# Nanobody variants against a divalent cation tolerance protein

Our target was the divalent cation tolerance protein from Erythrobacteraceae.

Target sequence: MSAMVYCPFPDHEAARRASNTLLDKKLIACANIIGETESIYDWKGERSTDHEVAVLFKTSKERLNDTVGCLAQIHPYDTPAIIGWHCDVISEATGAWIEEVTLGS

Starting nanobody, numbered sequentially along the chain: EVQLVESGGGLVQPGGSLTLSCAASGFTFSDQVMAWYRQAPGKKRELVAFISPSGITDYMDSVKGRFTISRDNAKNSVYLQMNSLRAEDTAVYYCAAASYRYSRRSWGQGTLVTVSS

This is the structural model for those sequences.
């Protein structure tokens, strides 16, 4: 079973460093660095806008919690937005690839 | 209520060894990714090593082969074995915890390691 993680970063360098660390540890099979995104949110009663780099990570269900926890350690923000979810449906070849990379099968 | 207490720092000569310990309380330790950071005077705090609940570890390049991170879930503790210490390892070392439930890092107070001849 496969899972995804979404996480924005302050810049491309932070996104690449995190992606390479997670790949080196076999916590993810892939990082799609989507690119610059405009983040609009409310915080302490004020509307704010930031420019960030959004990343989607592909991982296995077995590695999802470790991936999120490790990302929380390596992310440059104090309170990074890290969102993970399980894949309900995935193509057979993609699922097999993710499991082989992250679980060593 | 969350507490992380580092110990084991001190003065050591180059080539020496130290073991740092971090005792944790106030949360479910077994689901935390535990890490050691260090901060030298005038520098940014940097990640030294982490260990996941499932035992996945990583190290910064300059400490690979010299430092070993480990955990003991029964004692709610994480350790950093530091061997072949160098002057550039001099820093305040901090223990940190984060997980999928508590992604904001919790920090300890730090323990000073001085490597000097």
């Amino acid at each position: 079973m496969s899972a995804m993680v979404y996480c924005p970063f302050p810049d491309h360098e932070a996104a690449r460093r995190a992606s390479n660390t997670l790949l080196d540890k076999k916590l993810i099979a892939c990082a799609n660095i989507i690119g610059e995104t405009e983040s609009i949110y409310d915080w302490k009663g004020e509307r704010s806008t930031d420019h960030e780099v959004a990343v989607l990570f592909k991982t296995s269900k077995e590695r999802l919690n470790d991936t999120v926890g490790c990302l929380a350690q390596i992310h440059p923000y104090d309170t990074p937005a890290i969102i993970g979810w399980h894949c309900d449906v995935i193509s057979e070849a993609t699922g097999a690839w993710i499991e082989e990379v992250t679980l060593g099968s | 209520e969350v507490q992380l207490v580092e110990s084991g720092g001190g003065l050591v000569q180059p080539g020496g060894s130290l073991t740092l310990s971090c005792a944790a309380s106030g949360f479910t330790f077994s689901d935390q990714v535990m890490a050691w950071y260090r901060q030298a005077p005038g520098k940014k705090r940097e990640l030294v090593a982490f260990i996941s609940p499932s035992g996945i570890t990583d190290y910064m390049d300059s400490v690979k082969g010299r430092f070993t991170i480990s955990r003991d879930n029964a004692k709610n503790s994480v350790y950093l074995q530091m061997n072949s210490l160098r002057a550039e390892d001099t820093a305040v070392y901090y223990c940190a915890a984060a997980s999928y439930r508590y992604s904001r890092r919790s920090w300890g107070q730090g323990t000073l390691v001085t490597v000097s001849s």

Every structure and binding effect I describe was predicted by computation, and none was measured.

## Trial 1: P53T

Let's begin in the nanobody's CDR2 loop, where Pro53, which only grazed the target's Asp66, became threonine. Computed binding went up sharply, and this variant became the parent sequence, the one on which further mutations were made.

Thr53 hydrogen-bonded to Asp66 through both its backbone and its side chain. Remember that proline has neither a backbone NH nor a hydroxyl. Threonine supplies both, which probably suited the carboxylate beside it.

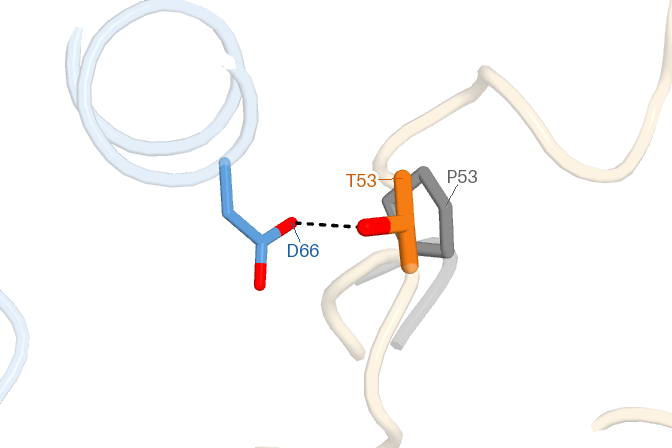
P53T beside the target's Asp66, with the old side chain in gray, the new one in orange and the target in blue. Throughout, dashed lines are the polar contacts of just the one model drawn; the description keeps to bonds found in a majority of the models.

## Trial 2: S52L

Next door, the binder's Ser52 hydrogen-bonded to the same aspartate. Replacing it with leucine was strongly disfavored by the calculation, so serine stayed.

Leu52 rested against the target's Leu27 and Asp66 without that hydrogen bond. Over in CDR1, Val33 lost its contacts with the target's Cys70 and Gln73, including a backbone hydrogen bond. My reading is that leucine was too bulky and shifted how the nanobody sat.

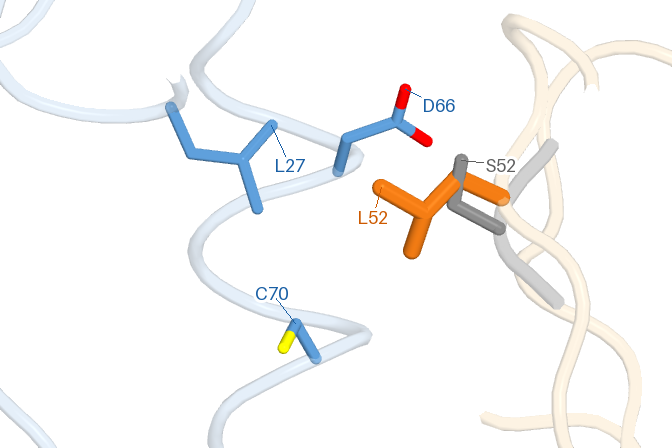
S52L with the target's Leu27, Asp66 and Cys70.

## Trial 3: S52T

The same Ser52, with its hydrogen bond to the target's Asp66, was then changed to threonine. This mutation was predicted to boost binding, and it joined P53T in the parent sequence.

Both Thr52 and Thr53 now nestled against Asp66, although the hydrogen bond from position 52 was absent in this model. The benefit may have come from a snugger fit by a side chain that was still small but a little less polar.

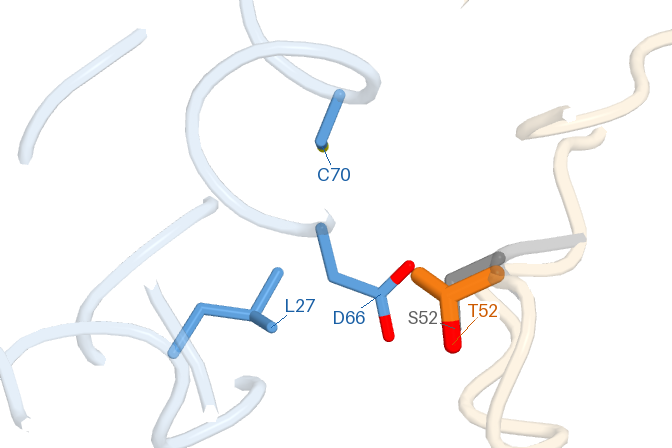
S52T near Leu27, Asp66 and Cys70 of the target.

## Trial 4: D58T

Farther along CDR2, Asp58 lay against the target's Lys25 and formed a salt bridge with it. With threonine there, computed binding went down steeply, and the mutation was dropped.

Notice that Thr58 still touched the lysine. What it could not offer was a negative charge, so the missing salt bridge was the likely cost.

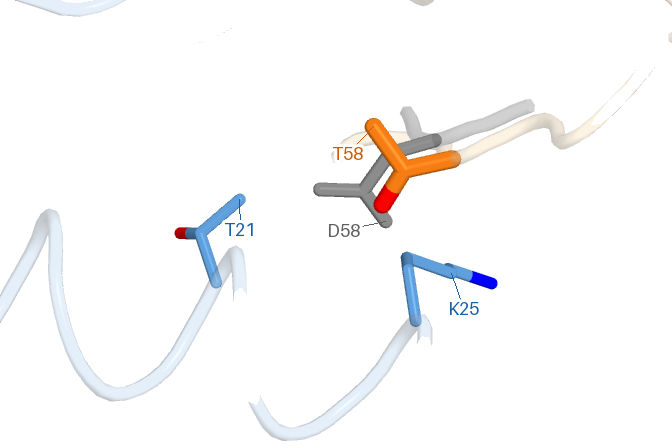
D58T alongside the target's Thr21 and Lys25.

## Trial 5: I56T

Ile56, also in CDR2, leaned on the target's Lys25 and Leu27 and was swapped for threonine. The calculation disfavored this by a wide margin, leaving the parent sequence unchanged.

Thr56 kept the contact with Lys25 but no longer reached Leu27. Threonine branches as isoleucine does, but it is shorter and more polar, and presumably made a poor cover for that hydrophobic patch.

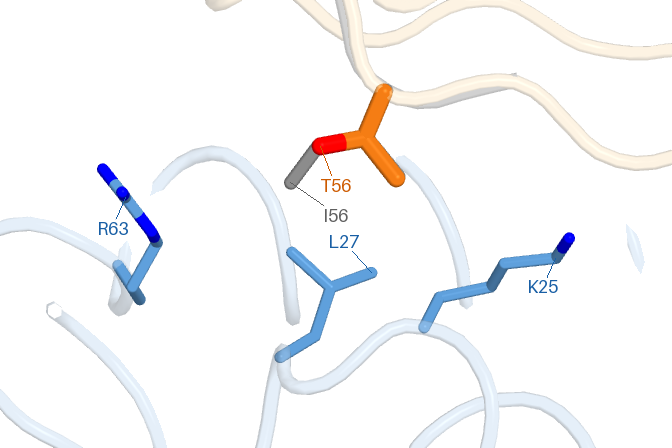
I56T with the target's Lys25, Leu27 and Arg63.

## Trial 6: T52A

Back at binder position 52, the threonine resting on the target's Asp66 was trimmed to alanine. Computed binding stayed about level, and threonine was retained.

Ala52 still touched Asp66. Since alanine has no hydroxyl, this suggested that a side-chain hydrogen bond was dispensable here. A compact shape with some nonpolar surface would better account for what we saw with serine, leucine, threonine and alanine.

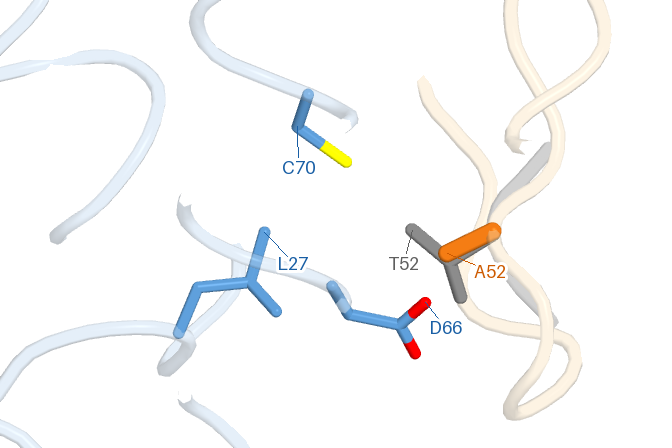
T52A next to the target's Leu27, Asp66 and Cys70.

## Trial 7: S99E

Now let's turn to CDR3, where Ser99 made only glancing contact with the target's Gly69. A change to glutamate was predicted to diminish binding and was not kept.

Glu99 found no lasting partner, and the target's Gln73 lost both its packing with the binder's Val33 and a hydrogen bond with the backbone of the binder's Ala96. The longer, charged side chain may have unsettled its surroundings while contributing nothing itself.

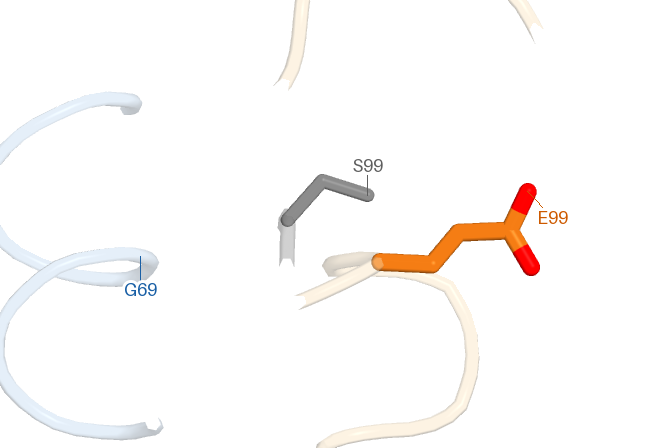
S99E and the target's Gly69.

## Trial 8: A98T

One residue earlier in CDR3, Ala98 sat against the target's Gln73, and it was mutated to threonine. The variant was heavily disfavored by the calculation, so alanine remained.

The complex could not be modelled reliably, which leaves me no new contacts to describe. Perhaps there was no room for a branched side chain so close to the target's helix, but that is a guess.

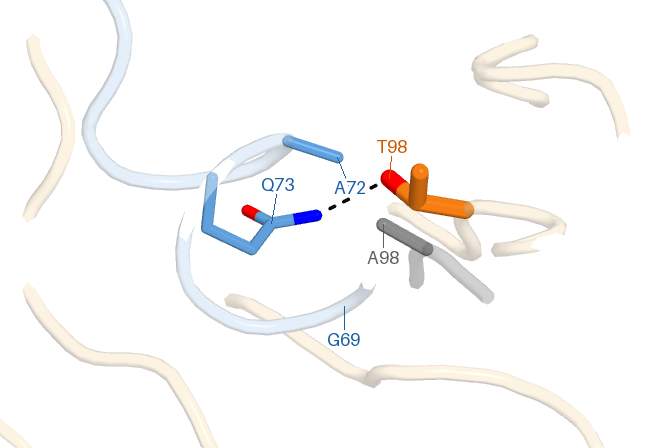
A98T with Gly69, Ala72 and Gln73 of the target.

## Trial 9: Y100S

Tyr100 in CDR3 lay across the target's Asn65 and Val68. When it became serine, computed binding went down, and the parent sequence kept its tyrosine.

Ser100 made no persistent contact with the target. The binder's Asp31 picked up a backbone hydrogen bond to Asn65, but that apparently did not make up for the broad surface of an aromatic ring.

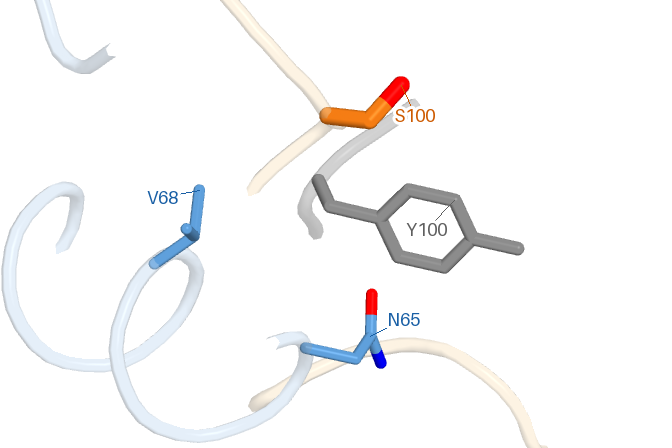
Y100S beside the target's Asn65 and Val68.

## Trial 10: S103T

Ser103, a CDR3 residue that just brushed the target's Asp78 and Thr79, was replaced by threonine. The calculation favored the change, and S103T was carried forward with P53T and S52T.

Thr103 settled against the target's Ala72 and Ile82. Both are nonpolar, so the added methyl group plausibly found hydrophobic company, enough to outweigh a lost contact between the binder's Leu47 and the target's Ile74.

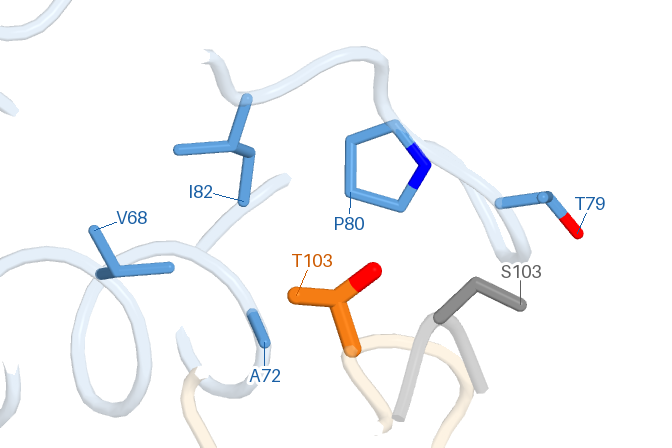
S103T among the target's Val68, Ala72, Thr79, Pro80 and Ile82.

## Trial 11: R104Q

The next CDR3 residue, Arg104, skimmed the target's Asp78 and Thr79. Glutamine in its place left predicted binding essentially unchanged, and arginine stayed.

Gln104 made the same faint contacts, and the rest of the interface held. So, despite the nearby aspartate, a positive charge seemed unnecessary at this position.

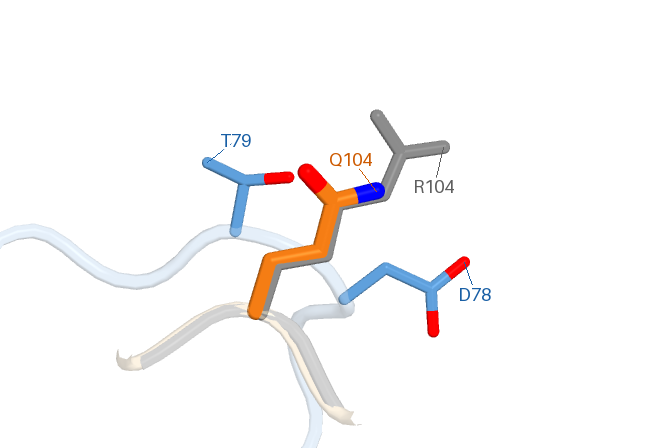
R104Q near the target's Asp78 and Thr79.

## Trial 12: T103Q

The binder's Thr103, in contact with the target's Ala72 and Ile82, was then changed to glutamine. The calculation had no clear preference, so the parent sequence kept threonine.

Gln103 preserved both contacts, reached the target's Val68 and hydrogen-bonded to the backbone of Ile82. The richer contacts alone did not explain the tie. Possibly the cost of ordering and desolvating a longer polar side chain cancelled them out.

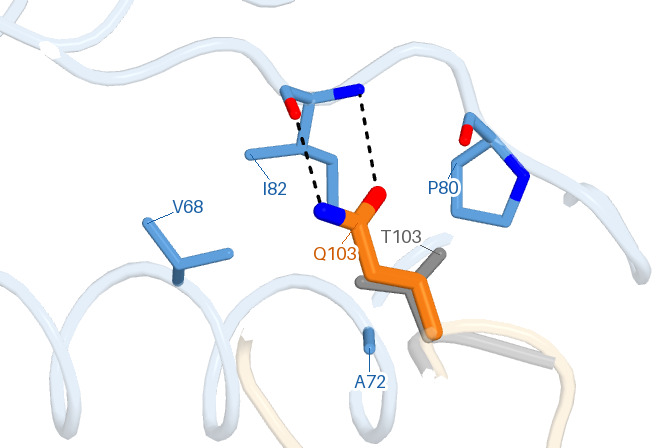
T103Q with the target's Val68, Ala72, Pro80 and Ile82.

## Trial 13: F50Y

In CDR2, Phe50 pressed against the target's Thr21, Cys70 and Ile74. Mutation to tyrosine added just a hydroxyl. This was predicted to diminish binding greatly, and it was discarded.

Tyr50 held on to Cys70 but lost Thr21 and Ile74. I suspect that the ring fitted closely in this largely nonpolar spot, and that making room for a polar tip displaced it.

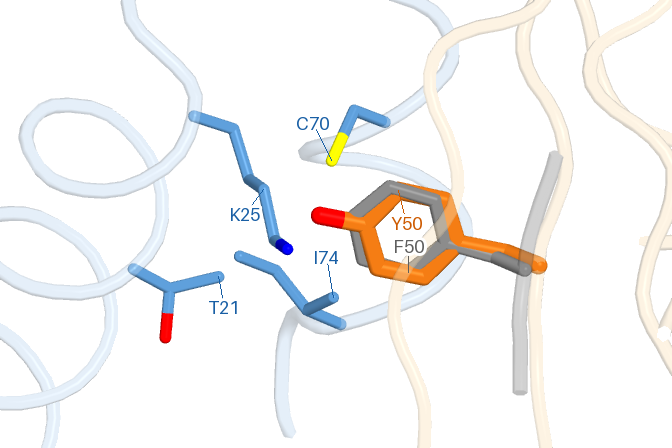
F50Y amid the target's Thr21, Lys25, Cys70 and Ile74.

## Trial 14: T53R

The binder's Thr53 touched the target's Asp66 and hydrogen-bonded to it through backbone and side chain. With arginine substituted, computed binding went down, so threonine stayed.

Arg53 kept the backbone hydrogen bond and the packing, and even formed a salt bridge with Asp66. A charge pair on a long, flexible side chain may simply have been worth less than a short, well-placed hydroxyl.

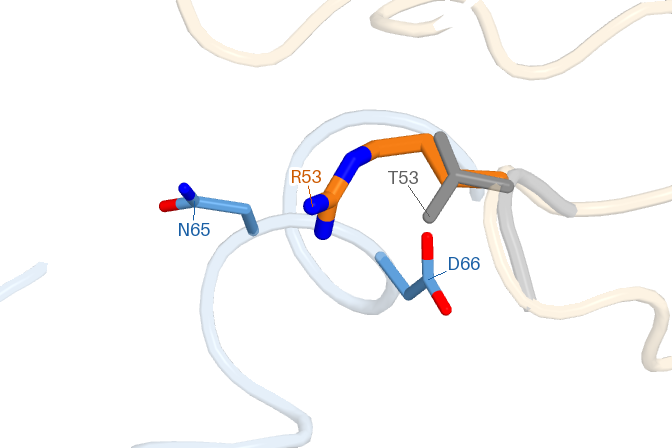
T53R beside Asn65 and Asp66 of the target.

## Trial 15: I56M

Here the binder's Ile56, lying against the target's Lys25 and Leu27, became methionine. The mutation was disfavored by the calculation and set aside.

Met56 retained Leu27 and reached the target's Arg63, but let go of Lys25. Compare threonine, which lost Leu27 and carried a larger predicted penalty. Isoleucine appeared to have the shape to cover both, with Leu27 perhaps the more valuable.

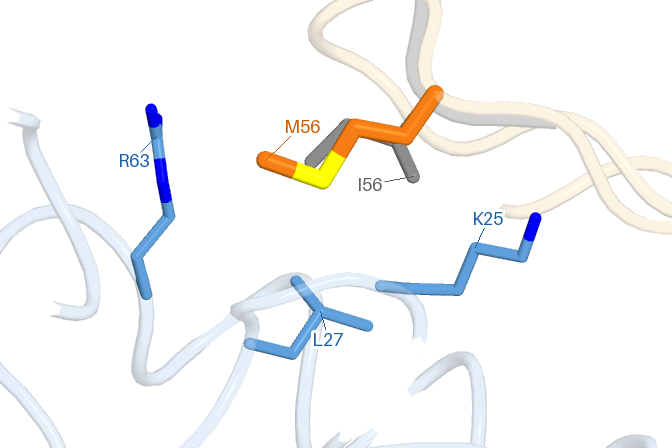
I56M near the target's Lys25, Leu27 and Arg63.

## Trial 16: R104M

Arg104 in CDR3, still in only marginal contact with the target's Asp78 and Thr79, was changed to methionine. Computed binding went down a long way, and the parent sequence stood.

Met104 had no stable target contact. Elsewhere, the binder's Ser54 lost its backbone hydrogen bond to the target's Asp66, while Tyr100 and Thr103 in CDR3 came away from the target's Val68 and Ile82, respectively. Since glutamine was tolerated, a polar residue here may have helped the loop keep its position, although the local contacts did not show how.

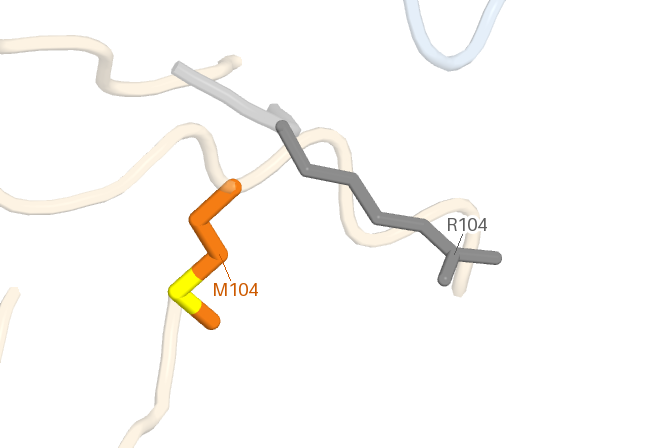
R104M, with the old binder laid onto the new pose and no target residue near enough to draw.

## Trial 17: R105H

Arg105 in CDR3 rested on the target's Gln73 and formed a salt bridge with its Asp78. Substituting histidine was predicted to diminish binding severely, so arginine was kept.

His105 hardly reached Asp78, and the binder's Ala96, Tyr100 and Thr103 all gave up contacts. Histidine is shorter and mostly uncharged at neutral pH, so it probably could not anchor the loop as arginine had.

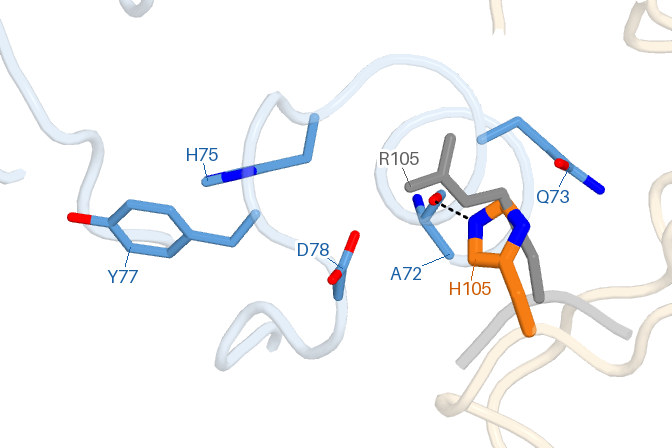
R105H with the target's Ala72, Gln73, His75, Tyr77 and Asp78.

## Trial 18: Y100S

The binder's Tyr100, still lying on the target's Asn65 and Val68, was again replaced by serine, now with Thr103 in the parent sequence. The calculation disfavored it here too, and tyrosine remained.

This time Ser100 touched both target residues and hydrogen-bonded to Asn65. However, the binder's Thr103 lost the target's Ala72 and Ile82, and Ser54 in CDR2 lost its backbone hydrogen bond to the target's Asp66. Bringing the small serine into contact may have pulled other parts of the interface away.

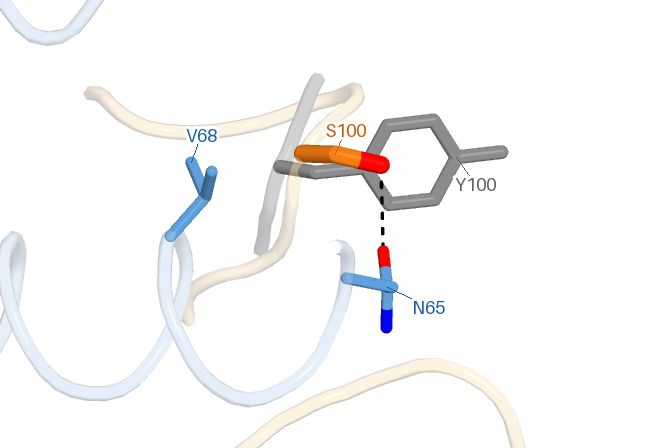
Y100S with Asn65 and Val68 of the target.

## Trial 19: T52S

In the model of this parent sequence, the binder's Thr52 both touched the target's Asp66 and hydrogen-bonded to it. On returning it to serine, computed binding went down, and threonine was retained.

Ser52 kept the hydrogen bond, but neither it nor its neighbor Thr53 packed against Asp66 any longer. That mirrored the earlier S52T trial and again pointed to close fit as what mattered here.

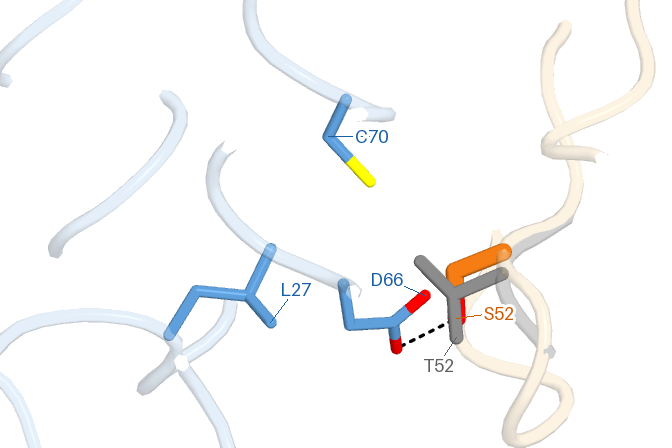
T52S beside the target's Leu27, Asp66 and Cys70.

## S52T, P53T and S103T together

The best design overall carried S52T, P53T and S103T. The calculation strongly favored it over the starting nanobody, and its interface was predicted with confidence.

Final sequence: EVQLVESGGGLVQPGGSLTLSCAASGFTFSDQVMAWYRQAPGKKRELVAFITTSGITDYMDSVKGRFTISRDNAKNSVYLQMNSLRAEDTAVYYCAAASYRYTRRSWGQGTLVTVSS

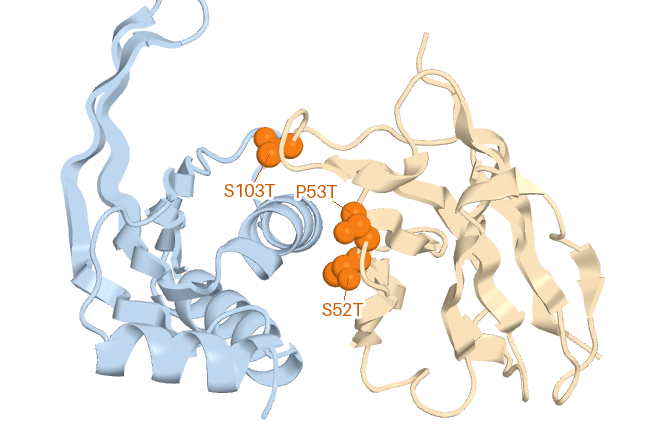
The whole final complex, with the target in pale blue, the binder in pale orange and the side chains that differ from the start as orange spheres.

So what did this target want from a binder? In CDR2, the predictions favored small residues gathered around the target's Asp66. Threonine at binder position 53 gave the largest predicted gain, offering backbone and side-chain hydrogen bonds alongside those of Ser54. Position 52 did best with threonine or alanine. Around them, the calculation preferred phenylalanine at 50 against the target's Thr21, Cys70 and Ile74, isoleucine at 56 across its Lys25 and Leu27, and a negatively charged aspartate at 58 to pair with that lysine.

In CDR3, the predictions favored a small alanine at 98, serine over glutamate at 99 and an aromatic tyrosine at 100. They also favored threonine or glutamine at 103 to reach the target's Ala72 and Ile82, a polar residue at 104, and arginine at 105 to meet the target's Asp78. The binder's Val33, Ala35 and Tyr37 surrounded the target's Gln73 in the model, but no trial tested them.

As for what to avoid, the calculation argued against bulk at binder positions 52 and 98, proline or arginine at 53, a hydroxyl on the ring at 50, threonine or methionine at 56, methionine at 104, and loss of charge at 58 or 105. Above all, it favored side chains that fitted their own spot while leaving the rest of the interface largely in place.